User: A phenylalanine in a loop stands out at this site on an archaeal translation elongation factor EFTu-like domain-containing protein.

The target is: MGEFLIQSPFADGDEMVLQGIVQSGTVYIGTRLKLIGVEAAVISIEQFNKKISSASQGMNVGLRIKRVKDAEHLSDKIVEF

The starting nanobody is: QVQLQESGGGLVQPGGSLTLSCAASGYTDNVPLLGWFRQAPGKENEGVAAITRRTGFPTYADSVKGRFTISRDNAKDTVYLRMNSLKPEDTAIYYCASEVRDRERNKPQYYWGQGTQVTVSS

The two are predicted to dock like this:
Amino acid sequence: MGEFLIQSPFADGDEMVLQGIVQSGTVYIGTRLKLIGVEAAVISIEQFNKKISSASQGMNVGLRIKRVKDAEHLSDKIVEF
Amino acid sequence: QVQLQESGGGLVQPGGSLTLSCAASGYTDNVPLLGWFRQAPGKENEGVAAITRRTGFPTYADSVKGRFTISRDNAKDTVYLRMNSLKPEDTAIYYCASEVRDRERNKPQYYWGQGTQVTVSS
């Protein structure tokens, strides 16, 4: 069980990147984020436009997912995984 | 606009130590990540270390883990790279970099310093 603070969502075609900070736990590729009304699987984890394999508590990363509706409501939200 | 200025490079013997500094200015609230990259002659640009500005959490390339330490001083807007147990293969131009993300831009922005040379040689 972990938590991720979303600071800024960015749209990228059919995908989007959730920029934020891991609050607890570790995120891996395939980790499912519990967004409002939907789950989203992490497609990639990014720093400086480079892919990394995981993100631990305290790391600032971009989590790439399939695009979800009303993404702007995710700003400043903590989501579980 | 974010501006980055590296310093602290130089010539050092194998096994020696150096500390690089990156003075940053022009920050807005949207500079969440700072890092060090390096480019050796004939090689691609390689990530060395990154630090989350808010939390201070570091990330390292495998090739430098245990030898290099990234840290920050938020009061001075400065990031440091302490390099110990230096090897000839650490010879490179070292660049400070900033990744800026905010919701009003449709993509991340990257800012780079001009670089500082580190040479590890007998």
């Amino acid at each position: 069980m972990g938590e991720f603070l979303i600071q800024s969502p960015f749209a990228d075609g059919d995908e989007m990147v959730l920029q934020g900070i891991v609050q607890s736990g570790t995120v891996y590729i395939g980790t499912r984020l519990k967004l409002i009304g939907v789950e989203a699987a992490v497609i990639s984890i990014e720093q400086f436009n480079k892919k990394i394999s995981s993100a631990s508590q305290g790391m600032n990363v971009g989590l790439r997912i399939k695009r979800v509706k009303d993404a702007e409501h995710l700003s400043d939200k903590i989501v579980e995984f | 606009q974010v501006q980055l200025q590296e310093s602290g490079g130089g010539l050092v013997q194998p096994g020696g130590s150096l500390t690089l500094s990156c003075a940053a200015s022009g920050y807005t609230d949207n500079v969440p990540l700072l890092g060090w990259f390096r480019q050796a002659p004939g090689k691609e640009n390689e990530g060395v270390a990154a630090i989350t500005r808010r939390t201070g959490f570091p990330t390292y390339a495998d090739s430098v883990k245990g030898r290099f330490t990234i840290s920050r001083d938020n009061a001075k807007d400065t990031v440091y790279l302490r390099m110990n147990s230096l090897k000839p293969e650490d010879t490179a131009i070292y660049y400070c970099a900033s990744e800026v993300r905010d919701r009003e831009r449709n993509k991340p922005q990257y800012y780079w310093g001009q670089g500082t040379q580190v040479t590890v040689s007998s």

Expert: That residue is the target's Phe48, numbering each chain sequentially rather than by an antibody scheme. All structures and binding outcomes here are computed, and none is measured. Each variant alters the current lead, the best nanobody so far, and only improvements carry forward.

User: Leu33 in the binder's CDR1 rests against target Gln47 and Phe48. Does Leu33 to Phe disrupt association?

Expert: Yes, predicted association suffers, and no reliable pose emerges. The ring may be too bulky here.

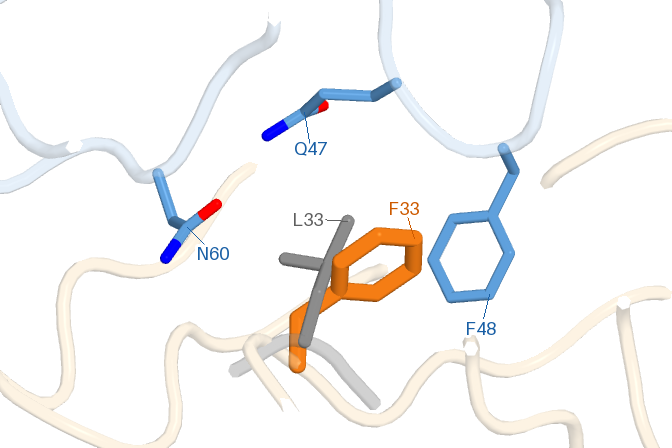
Leu33 to Phe, overlaid on the earlier pose, with the old side chain gray, the new one orange, and target Gln47, Phe48 and Asn60 blue. Only one of the repeated predictions is pictured each time, with dashes for its possible hydrogen bonds; the description keeps to bonds found in a majority of the models.

User: Arg54 in CDR2 contacts target Ile21, while Arg103 in CDR3 has no consistent partner. Would changing both to Tyr be preferred?

Expert: No, the current lead is predicted to bind better. The variant's placement is uncertain, and neither substitution can be singled out.

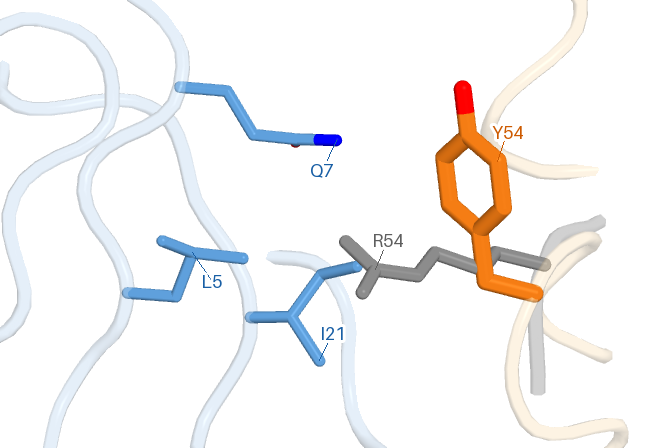
Arg54 to Tyr, with target Leu5, Gln7 and Ile21.

User: Binder Leu34 grazes target Phe48, while Tyr110 lies against Phe48 and Asn49 and hydrogen-bonds to the latter's backbone. Which way would Leu34 to Phe with Tyr110 to Trp move binding?

Expert: Downward, the predictions say, with no dependable pose to show why.

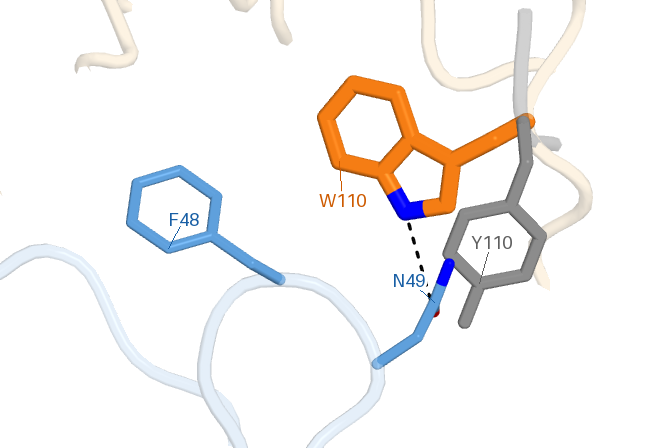
Tyr110 to Trp, with target Phe48 and Asn49.

User: True or false: Leu33 to Met, beside target Gln47 and Phe48, plus the unengaged Arg103 to Ile, loosens binding.

Expert: True, modelled binding is weaker. The complex is poorly defined, leaving the cause open.

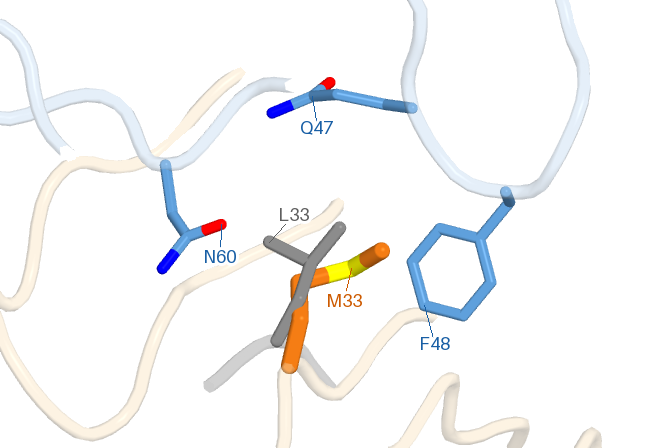
Leu33 to Met, overlaid on the earlier pose near target Gln47, Phe48 and Asn60.

User: Does Leu33 to Ala, shortening that same side chain, disrupt association?

Expert: Yes, computed association weakens, without a trustworthy pose. Alanine probably gives up leucine's packing and offers nothing in exchange.

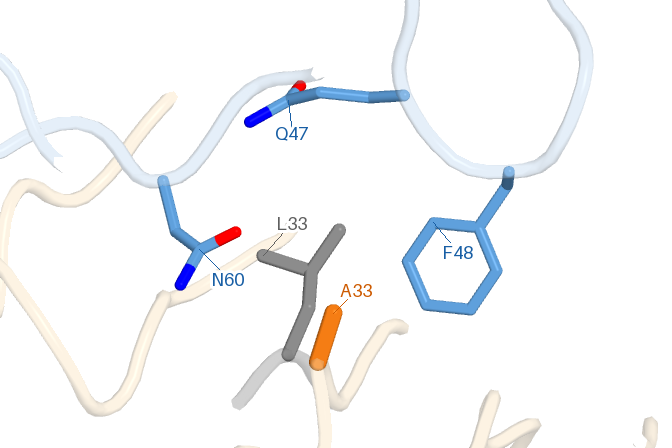
Leu33 to Ala, overlaid on the earlier pose near target Gln47, Phe48 and Asn60.

User: Would Leu34 to Phe alone, at the fringe of target Phe48, be preferred?

Expert: No, predicted binding is about equal, so the current lead stays. Phe34 also only grazes Phe48. This points to Trp110, alone or in combination, as the trouble in the earlier pair.

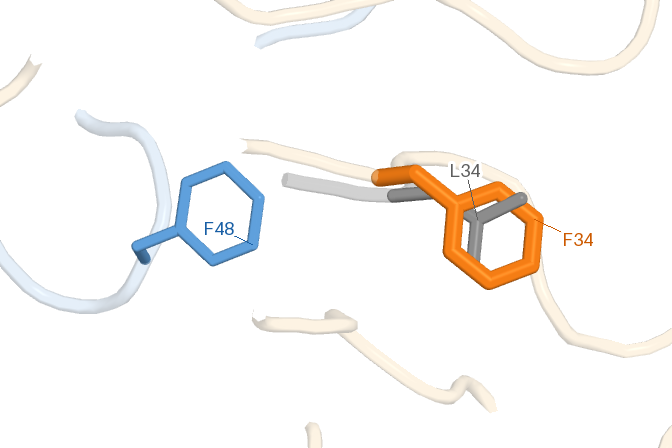
Leu34 to Phe, with target Phe48.

User: If the current lead acquires Leu33 to Asn, against target Gln47 and Phe48, where does binding go?

Expert: Upward, by prediction, and this becomes the current lead. Asn33 keeps both contacts and adds a hydrogen bond to the target's Asn60 backbone. Its amide, close to leucine in size, plausibly supplies a polar partner that Phe, Met and Ala cannot. Binder Thr59 also gains a hydrogen bond to Gln47, and Ala50 replaces Ala97 against Phe48.

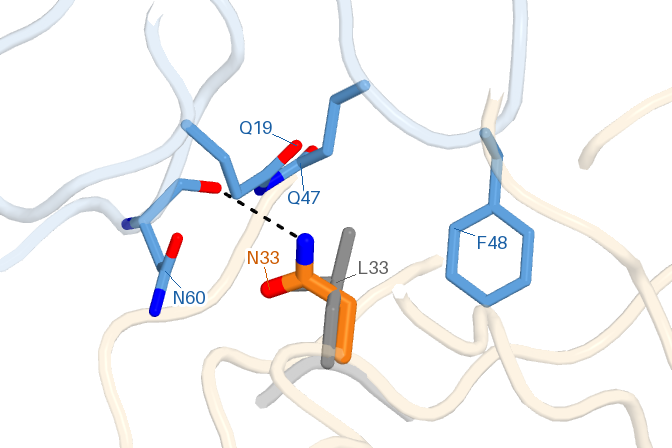
Leu33 to Asn, with target Gln19, Gln47, Phe48 and Asn60.

User: Binder Pro32 also touches target Asn60. True or false: Pro32 to Gln with Asn33 to His binds less tightly.

Expert: True, far less tightly in the predictions, with no credible pose. Histidine's ring may not fit where the amide does, though Gln32 could also be responsible.

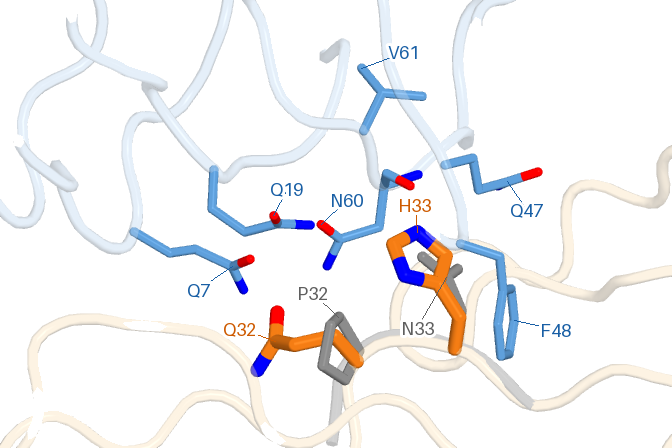
Pro32 to Gln and Asn33 to His, overlaid on the earlier pose near target Gln47, Phe48 and Asn60.

User: Binder Arg103 now brushes target Ser8 and Phe10. Does Arg103 to Tyr disrupt association?

Expert: Yes, association is expected to weaken, even though Tyr103 settles against both residues. The hydrogen bond from binder Thr59 to Gln47 disappears, but the contacts do not clearly explain the decline.

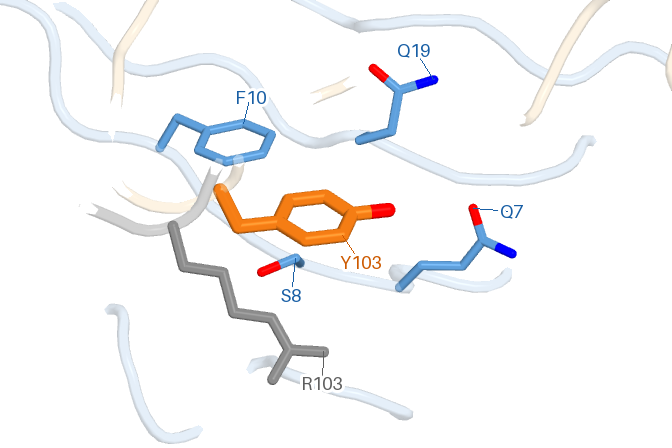
Arg103 to Tyr, with target Ser8 and Phe10.

User: Lys107 in CDR3 has no lasting target contact. Would Lys107 to Arg be preferred?

Expert: No, the current lead has better computed binding. Arg107 merely skims target Phe10, apparently adding little, and Thr59 again loses its hydrogen bond.

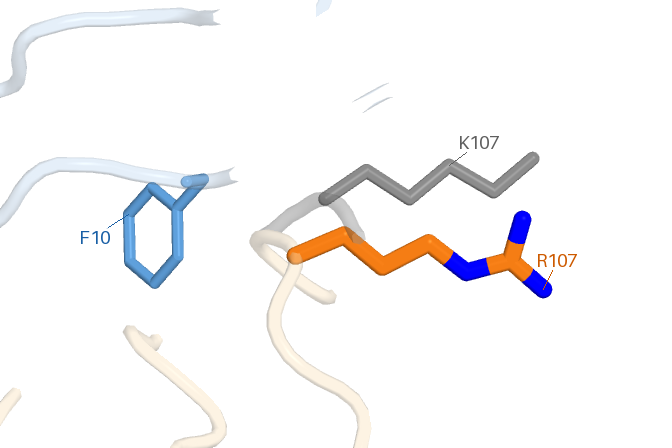
Lys107 to Arg, with target Phe10.

User: Binder Asn33 bonds to the target's Asn60 backbone, and Asp102 just reaches target Phe10. Where would Asn33 to Asp with Asp102 to Ala take binding?

Expert: Sharply downward in the modelling, with no settled pose. Aspartate lacks asparagine's hydrogen-bond donor and may bury a charge, although its effect is not separated from Ala102's.

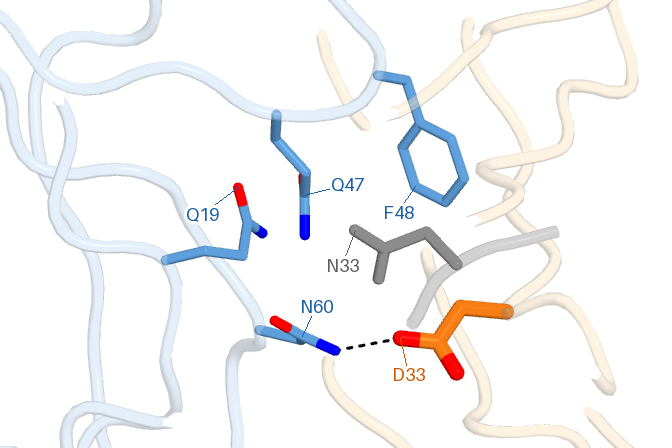
Asn33 to Asp, with target Gln19, Gln47, Phe48 and Asn60.

User: Binder Thr59 hydrogen-bonds to target Gln47, and Asn106 lightly touches target Phe10 and Ala11. True or false: Thr59 to Ser with Asn106 to Leu loosens binding.

Expert: True, predicted binding drops. Ser59 lies against target Met59 instead, Leu106 only brushes Phe10, and binder Pro32 leaves Asn60. The new packing may not repay those losses.

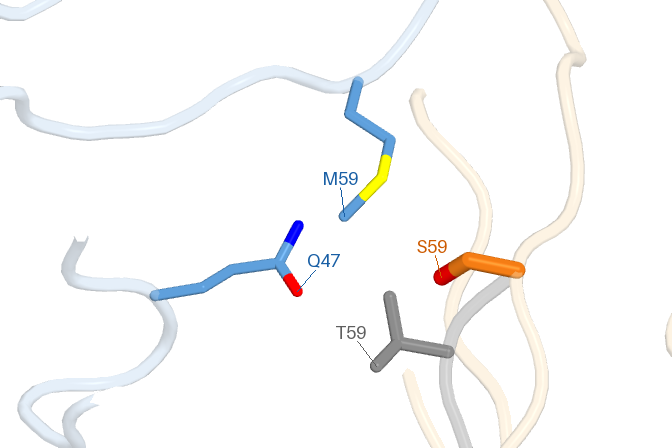
Thr59 to Ser, with target Gln47 and Met59.

User: Binder Pro32 meets target Asn60, and Phe57 in CDR2 covers target Ser56, Gly58 and Met59. Does Pro32 to Ile with Phe57 to Tyr disrupt association?

Expert: No, predicted association improves greatly, making this the current lead. Both positions keep their partners, while Ile32 adds target Gln19 and Tyr57 adds target Gln57. Broader packing is a likely reason, though neither substitution earns sole credit. Thr59's hydrogen bond is lost here too, so it appears dispensable.

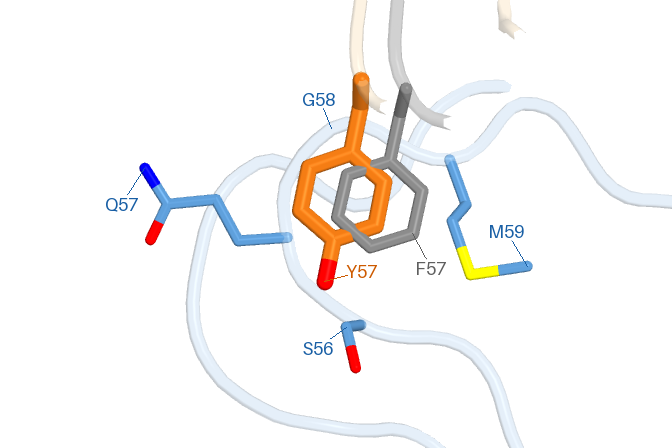
Phe57 to Tyr, with target Ser56, Gln57, Gly58 and Met59.

User: In CDR3, Arg101 contacts target Gln7 and hydrogen-bonds to its backbone, while Pro108 sits on target Phe10. Would Arg101 to Lys with Pro108 to Leu be preferred?

Expert: No, the current lead is expected to bind better. Lys101 bonds to target Ser8 instead, Leu108 contacts Phe10 and Gln19, and binder Lys107 loses its contact with Phe10. Removing proline might loosen the loop, or the shifted bond might be poorer.

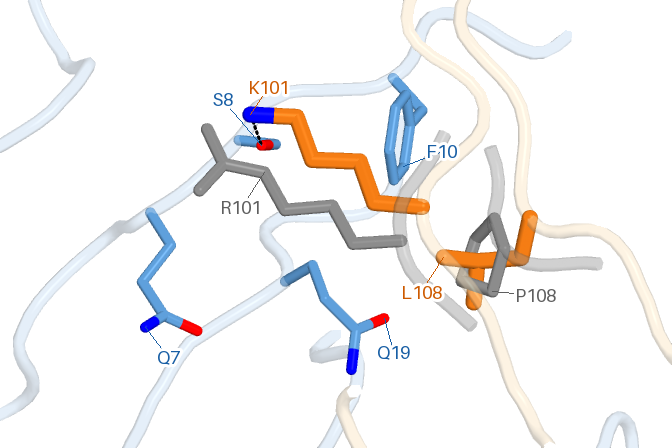
Arg101 to Lys and Pro108 to Leu, with target Gln7, Ser8, Phe10 and Gln19.

User: In CDR2, Thr52 hydrogen-bonds to the target's Asn60 backbone, and Tyr57 spans target Ser56 through Met59. Which way would Thr52 to Met with Tyr57 to Asn move binding?

Expert: Far downward, as computed. Met52 touches target Ile21 and Asn60 without the hydrogen bond, and Asn57 scarcely reaches Gly58. Binder Arg54 and Thr55 also let go of Ile21 and Gly58. Losing both the hydroxyl and the ring seems to undo much of CDR2's grip.

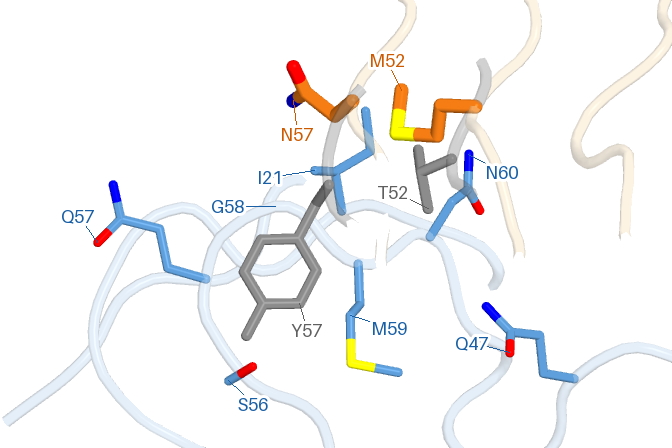
Thr52 to Met and Tyr57 to Asn, with target Ile21 and Ser56 through Asn60.

User: Binder Glu99 contacts target Gln47 and Phe48, bonding to the latter's backbone, and Tyr110 lies against Phe48 and Asn49. True or false: changing both to Leu weakens binding.

Expert: True, predicted binding is far weaker, and the pose is unresolved. Leucine offers neither glutamate's hydrogen bonding nor tyrosine's flat ring, and either loss could matter.

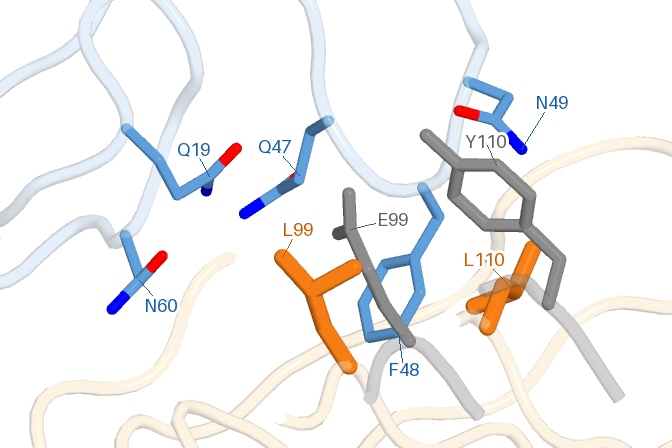
Glu99 to Leu and Tyr110 to Leu, with target Gln47, Phe48 and Asn49.

User: Binder Ile32 touches target Gln19 and Asn60, while Pro58 in CDR2 has no regular partner. Does Ile32 to Leu with Pro58 to Ala disrupt association?

Expert: No, modelled association improves, and this becomes the current lead. Leu32 keeps the same partners and Ala58 gains none, so the contacts leave the improvement unexplained.

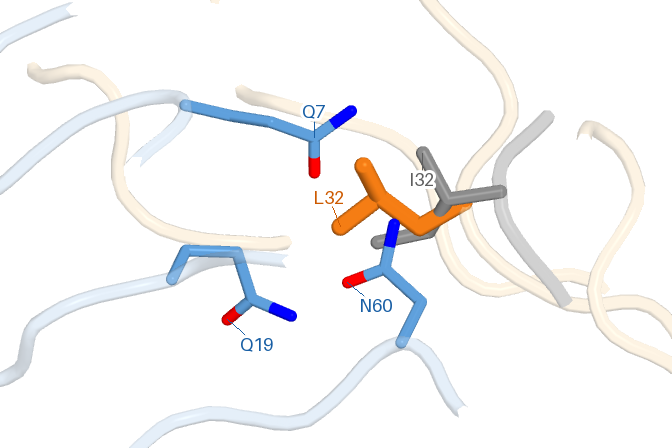
Ile32 to Leu, with target Gln7, Gln19 and Asn60.

User: Which design is best overall?

Expert: That variant, which is predicted to bind far better than the start and has a confidently modelled interface. It carries Pro32 to Leu, Leu33 to Asn, Phe57 to Tyr and Pro58 to Ala.

Its sequence is: QVQLQESGGGLVQPGGSLTLSCAASGYTDNVLNLGWFRQAPGKENEGVAAITRRTGYATYADSVKGRFTISRDNAKDTVYLRMNSLKPEDTAIYYCASEVRDRERNKPQYYWGQGTQVTVSS

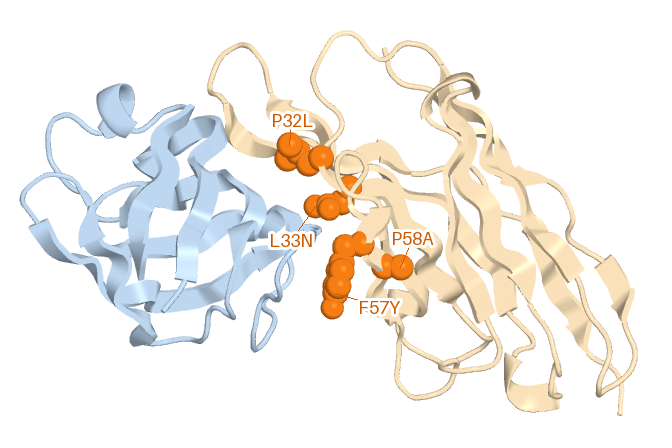
The whole final complex, with the target pale blue, the binder pale orange, and side chains that differ from the start as orange spheres.

User: What does this target want from a binder?

Expert: The predictions favor surrounding target Phe48 with binder Asn33, Phe37, Ala97, Glu99 and Tyr110. They also favor polar side chains that bond to the target's backbone: Asn33 and Thr52 to Asn60, Thr55 to Gly58, and Glu99 to Phe48. The small neutral amide at binder position 33 has the clearest support. Leucine at 32, tyrosine at 57 and alanine at 58 are favored on the evidence of paired substitutions.

The predictions argue against a bulky ring or a tiny side chain at 33, and against tyrosine at 103 despite its extra packing. The steepest predicted losses all come from pairs that replace a side chain bonded to the backbone of Asn60 or Phe48, so Asn33, Thr52 and Glu99 look especially worth keeping.